Side-chain preferences of a nanobody modelled against an anti-sigma factor antagonist

The target was an anti-sigma factor antagonist from Bacillota, possibly a single domain of the full protein. The site comprised a strand near its N terminus and a neighbouring helix, which together presented backbone groups, aliphatic side chains and several polar and acidic residues.

The target sequence was: MDNHIEIEKVHHLLIVHFYGEIDSVMAPVYRGQLSDLIDESEEDVIFDFEKTSFIDSSGIGLVLGRYNQLRFEHRTLILTGLNPVAYRLFELTGMFQIMPYYESIERLKEGTL

The starting nanobody (VHH) sequence was: EVQLVESGGGLVQPGGSLRLSCAASGFTISTYTMGWFRQAPGQEREFVALISSNGIIIDYSDSARGRFTISRDNAKNTVYLQMNSLKPEDTGVYFCAASSRRWTRNPESYIYWGQGTQVTVSS

Folding the sequences together gives this model.
């Protein structure tokens, strides 16, 4: 199973790199892991989907749940790296109305938020 | 008795590779986040890499990212660190450690520690 998360810390940002698929099988697995990761950290969070091959409505629910968790702590969830199909899904579900989206993480890593 | 025993260290030239192993006894690593830390003389232990109990969360220090790979084999009760493209700056004692937290870079959150294995990168 090659679905996994890689963590990277840059400045005051915690970057979560998703690899593989985020579907009805993986979303529940990631929920507990990401909830604990957020609880043990203080930074604003970036979800990077550049290596994500597939994400569906279960993945949308996962992202929204983490947004709400971070919002209670006055922390921002930032999105990046969505392929065109996933981008459309996030657009249609209104995710960009509540979370900022950046096309690449290079500017975020340089502190140009 | 709880033990973590690192092996695989040695002397290697710049650009070379080493694979470290950490075998656990007296407990199972299956419910622990396993981490690698390193320490050069006169410096504090620094985080290198970690992998959560189920392998879902992996984290690397900036210096390790892209060059090192952490993995675990819960059936063999062992965690590994594959180190490629080694640099003189990687020289130090490498320690394996276990934490009950799912993610932490803080050495104070690790409750079991090995004695370390020496890695020396020199021409």
């Amino acid at each position: 199973m090659d679905n996994h998360i890689e963590i990277e810390k840059v400045h005051h940002l915690l970057i979560v790199h998703f690899y593989g698929e985020i579907d009805s099988v993986m979303a529940p697995v990631y929920r507990g892991q990401l909830s604990d990761l957020i609880d043990e950290s203080e930074e604003d969070v970036i979800f990077d989907f550049e290596k994500t091959s597939f994400i569906d409505s279960s993945g949308i629910g996962l992202v929204l749940g983490r947004y709400n968790q971070l919002r209670f702590e006055h922390r921002t969830l930032i999105l990046t790296g969505l392929n065109p199909v996933a981008y459309r899904l996030f657009e249609l579900t209104g995710m960009f109305q509540i979370m900022p989206y950046y096309e690449s993480i290079e500017r975020l890593k340089e502190g140009t938020l | 008795e709880v033990q973590l025993v690192e092996s695989g260290g040695g002397l290697v030239q710049p650009g070379g590779s080493l694979r470290l192993s950490c075998a656990a006894s007296g407990f199972t690593i299956s419910t622990y986040t396993m981490g690698w830390f390193r320490q050069a003389p006169g410096q504090e232990r620094e985080f290198v890499a970690l992998i959560s109990s189920n392998g879902i969360i992996i984290d690397y220090s900036d210096s390790a990212r892209g060059r090192f790979t952490i993995s675990r084999d819960n059936a063999k009760n062992t965690v590994y660190l594959q180190m490629n493209s080694l640099k003189p700056e990687d020289t130090g004692v490498y320690f394996c450690a276990a934490s009950s937290r799912r993610w932490t870079r803080n050495p104070e959150s690790y409750i079991y520690w090995g004695q370390g294995t020496q890695v020396t990168v020199s021409s």

Residues were numbered sequentially along each chain, without an antibody numbering scheme. All structures and changes in binding were computed predictions, and none was measured experimentally. Each step introduced one or more mutations into the parent sequence, meaning the best design up to that point, and was compared with it.

In the first step, Ile56→Ser/Arg102→Asp/Asn106→Arg ranked lower than the starting design. In the parent sequence, Ile56 of CDR2 formed a backbone hydrogen bond with target Ile5 and lay against target Ile5, Tyr30 and Gln33. Arg102 of CDR3 formed a salt bridge with target Asp36, hydrogen bonded to the backbone of target Gly32 and touched Gln33, while the binder's Asn106 had no consistent partner. The variant could not be placed confidently on the target, so its contacts were unknown, and no single mutation could be blamed.

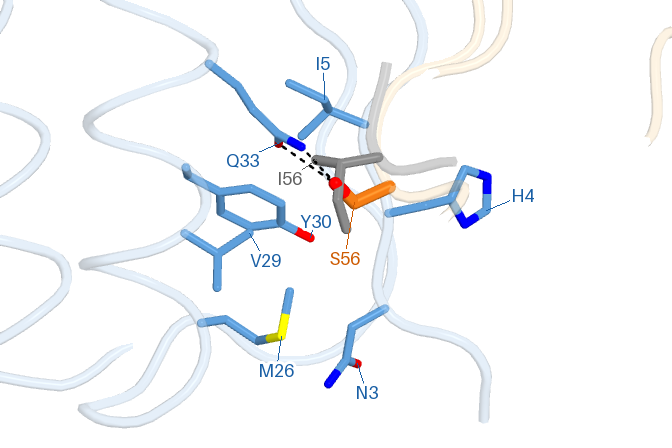
Ile56→Ser is shown near target Ile5, Tyr30 and Gln33, with the old side chain in gray, the new one in orange and target residues in blue. The close-ups each come from a single predicted structure, whose polar contacts are dashed; the discussion ignores those that don't recur across predictions.

The second step, Ile58→Tyr/Asp59→Glu/Arg105→Lys, reduced predicted binding. The backbone of Ile58 had paired with that of target Ile5 and Ile7, Asp59 had rested on target Ile7, and Arg105 on target Lys9. No reliable binding mode emerged for the variant. Since every charge was preserved, altered side-chain size or shape was the likelier cause.

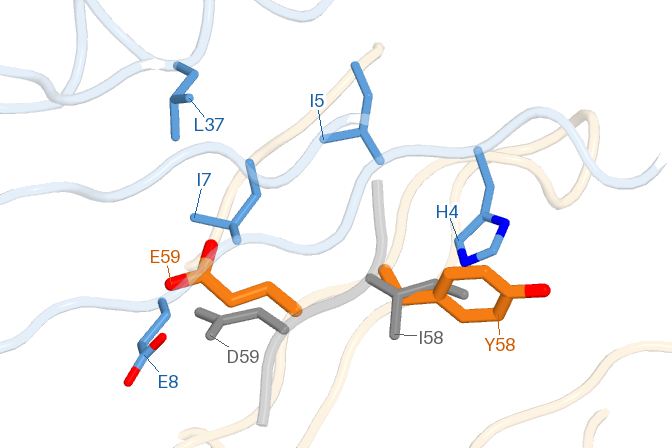
Ile58→Tyr/Asp59→Glu is shown beside target Ile5, Ile7 and Glu8.

Ile57→Leu/Ile58→Leu/Asp59→Tyr, the third step, underperformed in silico. Ile57 had spanned the two parts of the site, touching target Ile7 on the strand and Gln33 on the helix, while the next two binder residues followed the strand. Changing all three may have disturbed this arrangement, but the modelled complex was too uncertain to show how.

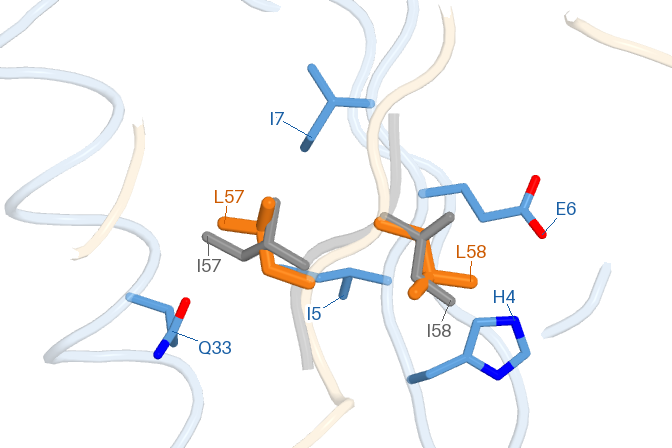
Ile57→Leu/Ile58→Leu appears with target Ile5, Glu6, Ile7 and Gln33.

In the fourth step, Trp103→Tyr alone gave a poorer predicted binder. The tryptophan had packed against target Ile7, Lys9, Leu14 and Leu37, a largely nonpolar surface suited to a broad indole ring. The tyrosine's position could not be established, although its smaller, more polar ring plausibly covered that surface less well in this parent sequence.

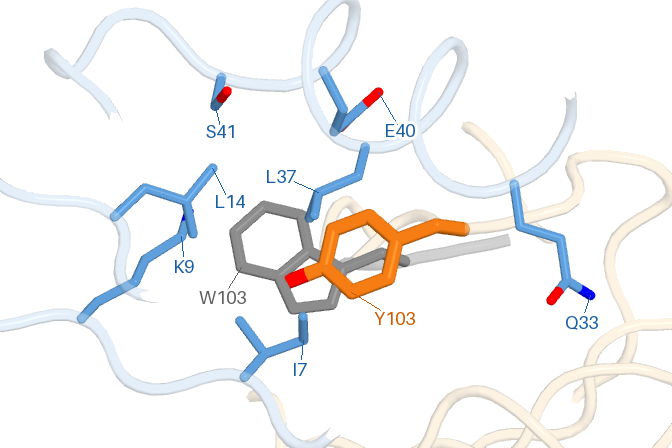
Trp103→Tyr is drawn among target Ile7, Lys9, Leu14 and Leu37.

The fifth step combined Ile57→Leu/Arg102→Lys/Arg105→Met and ranked lower. Lysine retained a positive charge with which to meet target Asp36, but lacked the branched guanidinium group that may have let arginine reach the target's Gly32 backbone as well. The residues facing target Ile7 and Lys9 changed too, and without a dependable model of the complex the cause remained open.

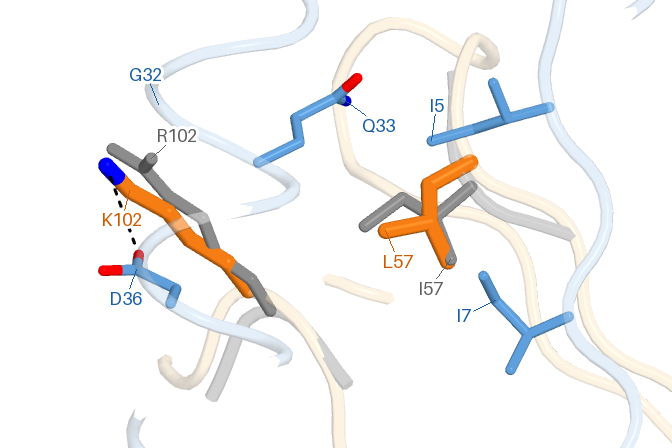
Ile57→Leu/Arg102→Lys is shown with target Ile7, Gly32, Gln33 and Asp36.

With Ser52→Ala/Ile57→Arg/Arg102→Phe in the sixth step, predicted binding was reduced. Ser52 had only grazed target Gln33. The other mutations put a charge where an aliphatic side chain had met target Ile7 and removed the charge that had paired with target Asp36. Either could have been costly, but the variant's own contacts were unresolved.

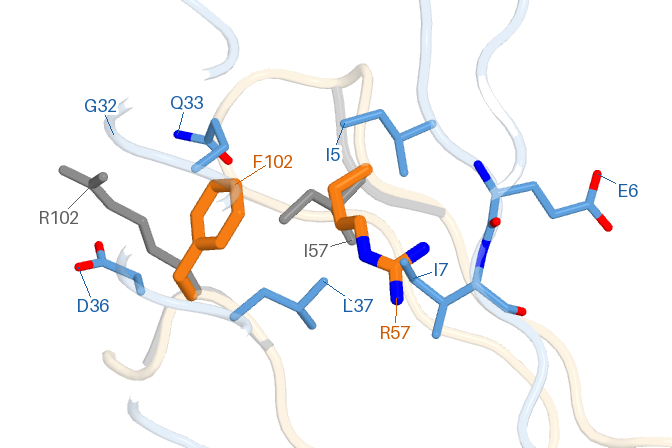
Ile57→Arg/Arg102→Phe is overlaid on the parent's pose, near target Ile7, Gln33 and Asp36.

The seventh step, Ser52→Tyr/Asn54→Thr/Arg105→Ser, produced a poorer predicted binder. Ser52 and Asn54 had been peripheral, both brushing target Gln33 and the latter also Val29, whereas Arg105 had lain against target Lys9. The variant had no well-defined placement. Crowding by the tyrosine and loss of the long arginine side chain were both possible explanations.

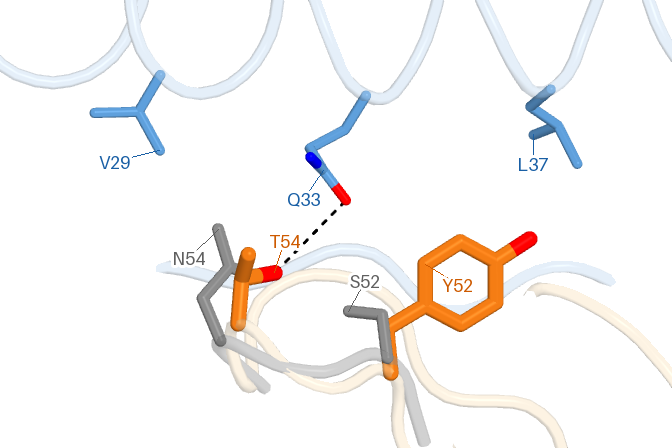
Ser52→Tyr/Asn54→Thr appears beside target Val29, Gln33 and Leu37.

In the eighth step, Ile58→Phe/Arg102→Asn/Arg105→Val underperformed the parent sequence in silico. The mutations altered a residue paired with the target strand, removed the salt-bridge partner of target Asp36 and shortened the side chain next to target Lys9. Their effects could not be separated, and no trustworthy geometry was obtained.

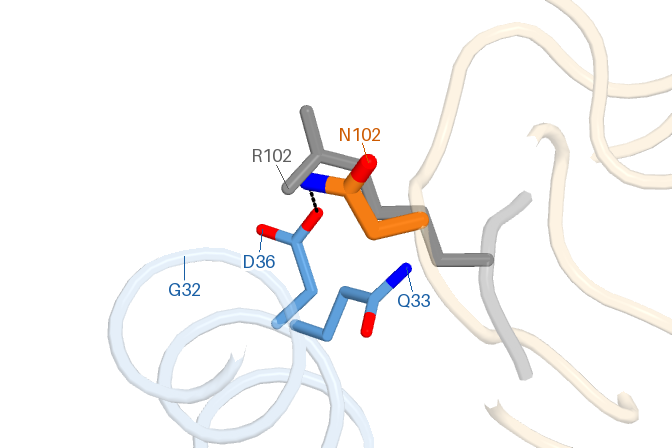
Arg102→Asn is drawn with target Gly32, Gln33 and Asp36.

The ninth step introduced Ile56→Ser by itself, and it ranked lower. The variant's orientation on the target was uncertain, but serine was probably too small and polar to replace the isoleucine's packing against target Ile5, Tyr30 and Gln33 in an otherwise unchanged binder. The starting design therefore remained the parent sequence.

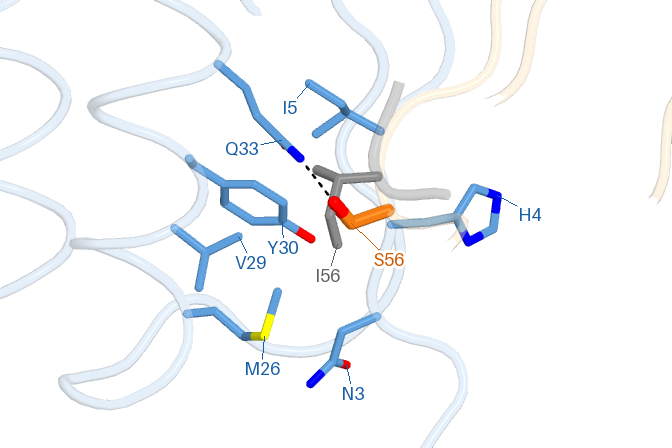
Ile56→Ser is shown among target His4, Ile5, Tyr30 and Gln33.

Ile56→Ser/Arg102→Asp/Trp103→Tyr, the tenth step, ranked far higher and became the parent sequence. Ser56 kept the backbone hydrogen bond to target Ile5 and exchanged nonpolar packing for a hydrogen bond to target Gln33. Asp102 lay against target Gly32 and Gln33, and Tyr103 against target Gln33, Asp36 and Leu37, giving up the tryptophan's contacts with Ile7, Lys9 and Leu14. Both new CDR3 residues hydrogen bonded through their backbones to target Asp36, and the binder's Arg101 took over the salt bridge, perhaps offsetting the closeness of the two aspartates.

Elsewhere, Ser52 gained a hydrogen bond to target Gln33 and Ile57 gained contact with target Ile5, while Ile58 lost its backbone pairing with the strand and Tyr60 left target Glu6. The interface thus appeared to shift toward the helix. Ser56 and Tyr103 had each ranked lower alone, as had Ser56 and Asp102 together with Arg106, which suggested that the mutations depended on one another. Asp102 was never tested alone, so the gain could be assigned only to the combination.

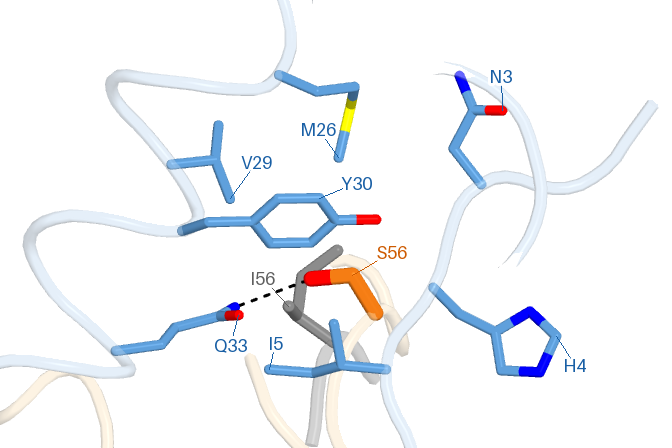
Ile56→Ser is drawn beside target Ile5, Val29, Tyr30 and Gln33.

In the eleventh step, Asp59→Asn/Arg101→Gln/Asp102→Tyr greatly reduced predicted binding relative to the new parent sequence. Asp59 had touched target Ile7, while Arg101 and Asp102 had both engaged target Asp36. Neutral glutamine could not keep the salt bridge, and tyrosine may have been too bulky beside target Gly32. Both explanations remained inferences, because the variant could not be positioned reliably.

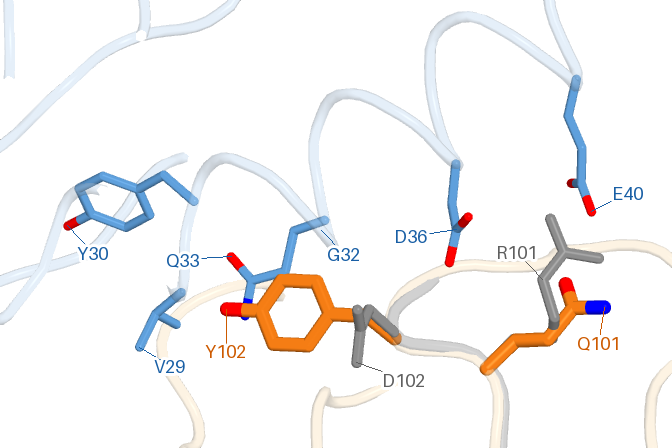
Arg101→Gln/Asp102→Tyr is superimposed on the parent's pose, with target Gly32, Gln33 and Asp36.

The twelfth step, Asn106→Arg, left predicted binding essentially unchanged and was not carried forward. The asparagine had scarcely reached target Glu40, whereas the longer arginine packed against it. Despite the opposite charges, no salt bridge was seen, and the added contact apparently contributed little.

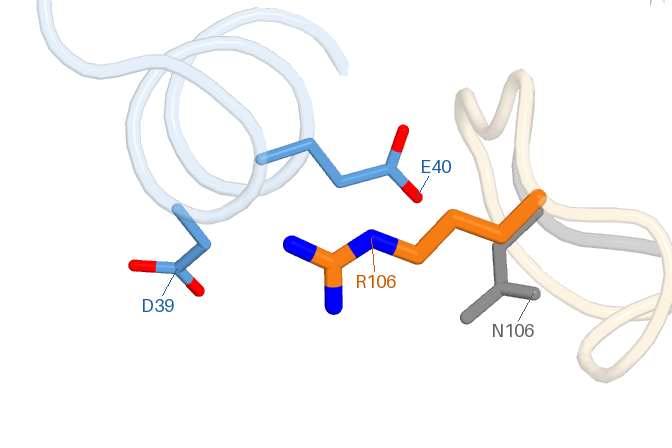
Asn106→Arg appears next to target Asp39 and Glu40.

Ile57→Val, in the thirteenth step, gave a much poorer predicted binder. Isoleucine had contacted target Ile5, Ile7 and Gln33, and valine, shorter by one carbon, retained Ile5 and Gln33 but no longer reached Ile7. As this was the only mutation, the result suggested that the side chain had to be long enough to cover both target isoleucines.

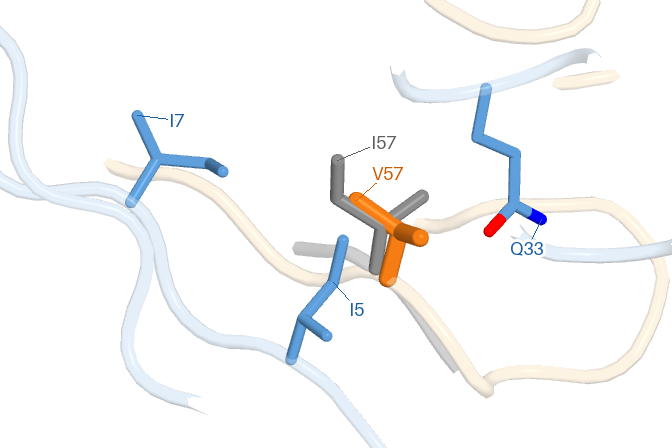
Ile57→Val is shown against target Ile5, Ile7 and Gln33.

The fourteenth step, Gly55→Gln/Ile57→Phe/Tyr103→Trp, ranked far lower. Gly55 had made no persistent contact, whereas Ile57 and Tyr103 had packed against the target's strand and helix. No credible arrangement was predicted for the variant. Phenylalanine may have fitted poorly against the target isoleucines, tryptophan may no longer have suited the rearranged interface, or the loop may have needed the flexibility of glycine.

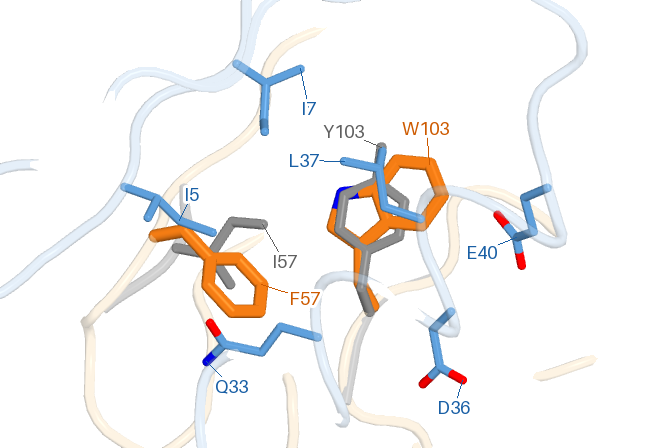
Ile57→Phe/Tyr103→Trp is laid onto the parent's pose, near target Ile5, Ile7, Asp36 and Leu37.

In the fifteenth step, Ile57→Leu improved predicted binding and was adopted into the parent sequence. Leucine contacted target Ile5, Ile7 and Gln33 just as isoleucine had, and the binder's Tyr103 lost its contact with target Gln33. The contacts therefore did not explain the gain, although leucine's different branching may have given a closer fit. The same mutation had appeared in the lower-ranked third and fifth steps, but with other mutations and on the starting design.

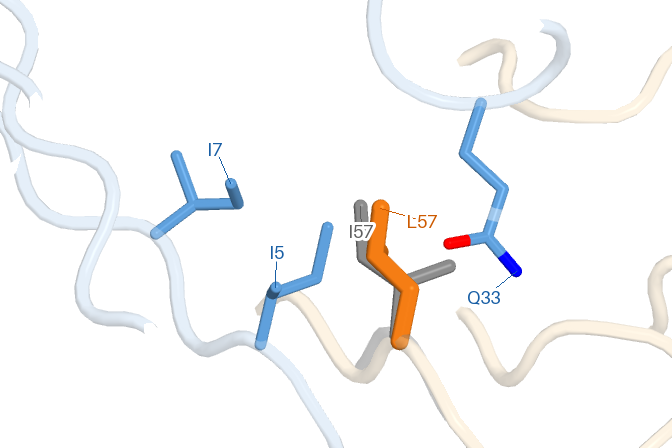
Ile57→Leu is shown against target Ile5, Ile7 and Gln33.

Asn54→Asp/Asp102→Pro/Thr104→Ser, the sixteenth step, ranked about level with the parent sequence, which was retained. Asp54, like the asparagine, only skimmed target Val29 and Gln33, and Ser104 preserved the threonine's hydrogen bond to target Glu40. Pro102 packed against target Gly32, Gln33 and Asp36, and Tyr103 regained contact with target Gln33. Proline removed the like charge near target Asp36 but, having no amide hydrogen, also lost the backbone hydrogen bond to it, and these effects may have cancelled.

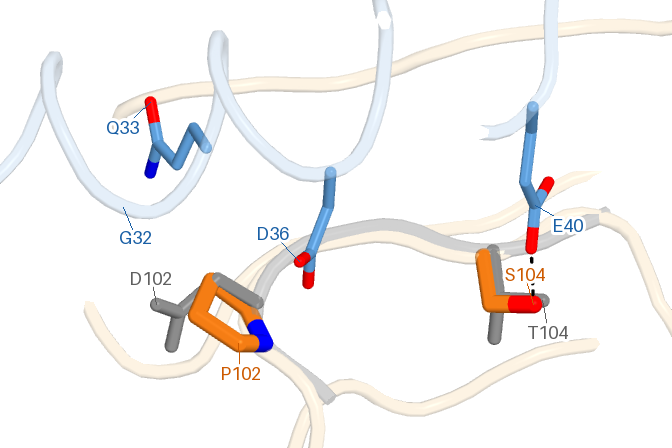
Asp102→Pro/Thr104→Ser is drawn with target Gly32, Gln33, Asp36 and Glu40.

The best design overall came from the fifteenth step and carried Ile56→Ser/Ile57→Leu/Arg102→Asp/Trp103→Tyr. It ranked far higher than the starting design, and its interface was predicted with confidence.

Its sequence was: EVQLVESGGGLVQPGGSLRLSCAASGFTISTYTMGWFRQAPGQEREFVALISSNGSLIDYSDSARGRFTISRDNAKNTVYLQMNSLKPEDTGVYFCAASSRDYTRNPESYIYWGQGTQVTVSS

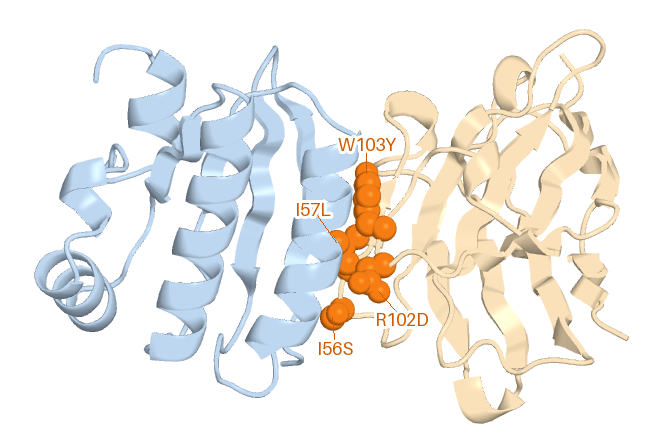
The whole final complex is shown with the target in pale blue, the binder in pale orange and the side chains that differ from the start as orange spheres.

Taken together, the predictions favored a binder that met the target's strand with CDR2 and the acidic face of its helix with CDR3. At binder position 57 they favored an aliphatic side chain reaching target Ile5, Ile7 and Gln33, with leucine ahead of isoleucine and valine far behind. Serines at 52 and 56 supplied hydrogen bonds to target Gln33, and the backbone at 56 paired with target Ile5. In CDR3, the preferred arrangement surrounded target Asp36 with a positive side chain at 101 and backbone hydrogen bonds from 102 and 103, set Tyr103 against target Leu37, and met target Glu40 with a hydroxyl at 104 and the backbone at 105.

Ser56, Asp102 and Tyr103 were favored as a set, and neither the serine nor the tyrosine helped alone. Once that set was present, arginine at 106 was tolerated without benefit, as was proline at 102 alongside Asp54 and Ser104. The predictions argued most directly against shortening residue 57. Less directly, because other mutations accompanied them, they argued against a charged or aromatic residue at 57, an aromatic residue at 102 and loss of the positive charge at 101.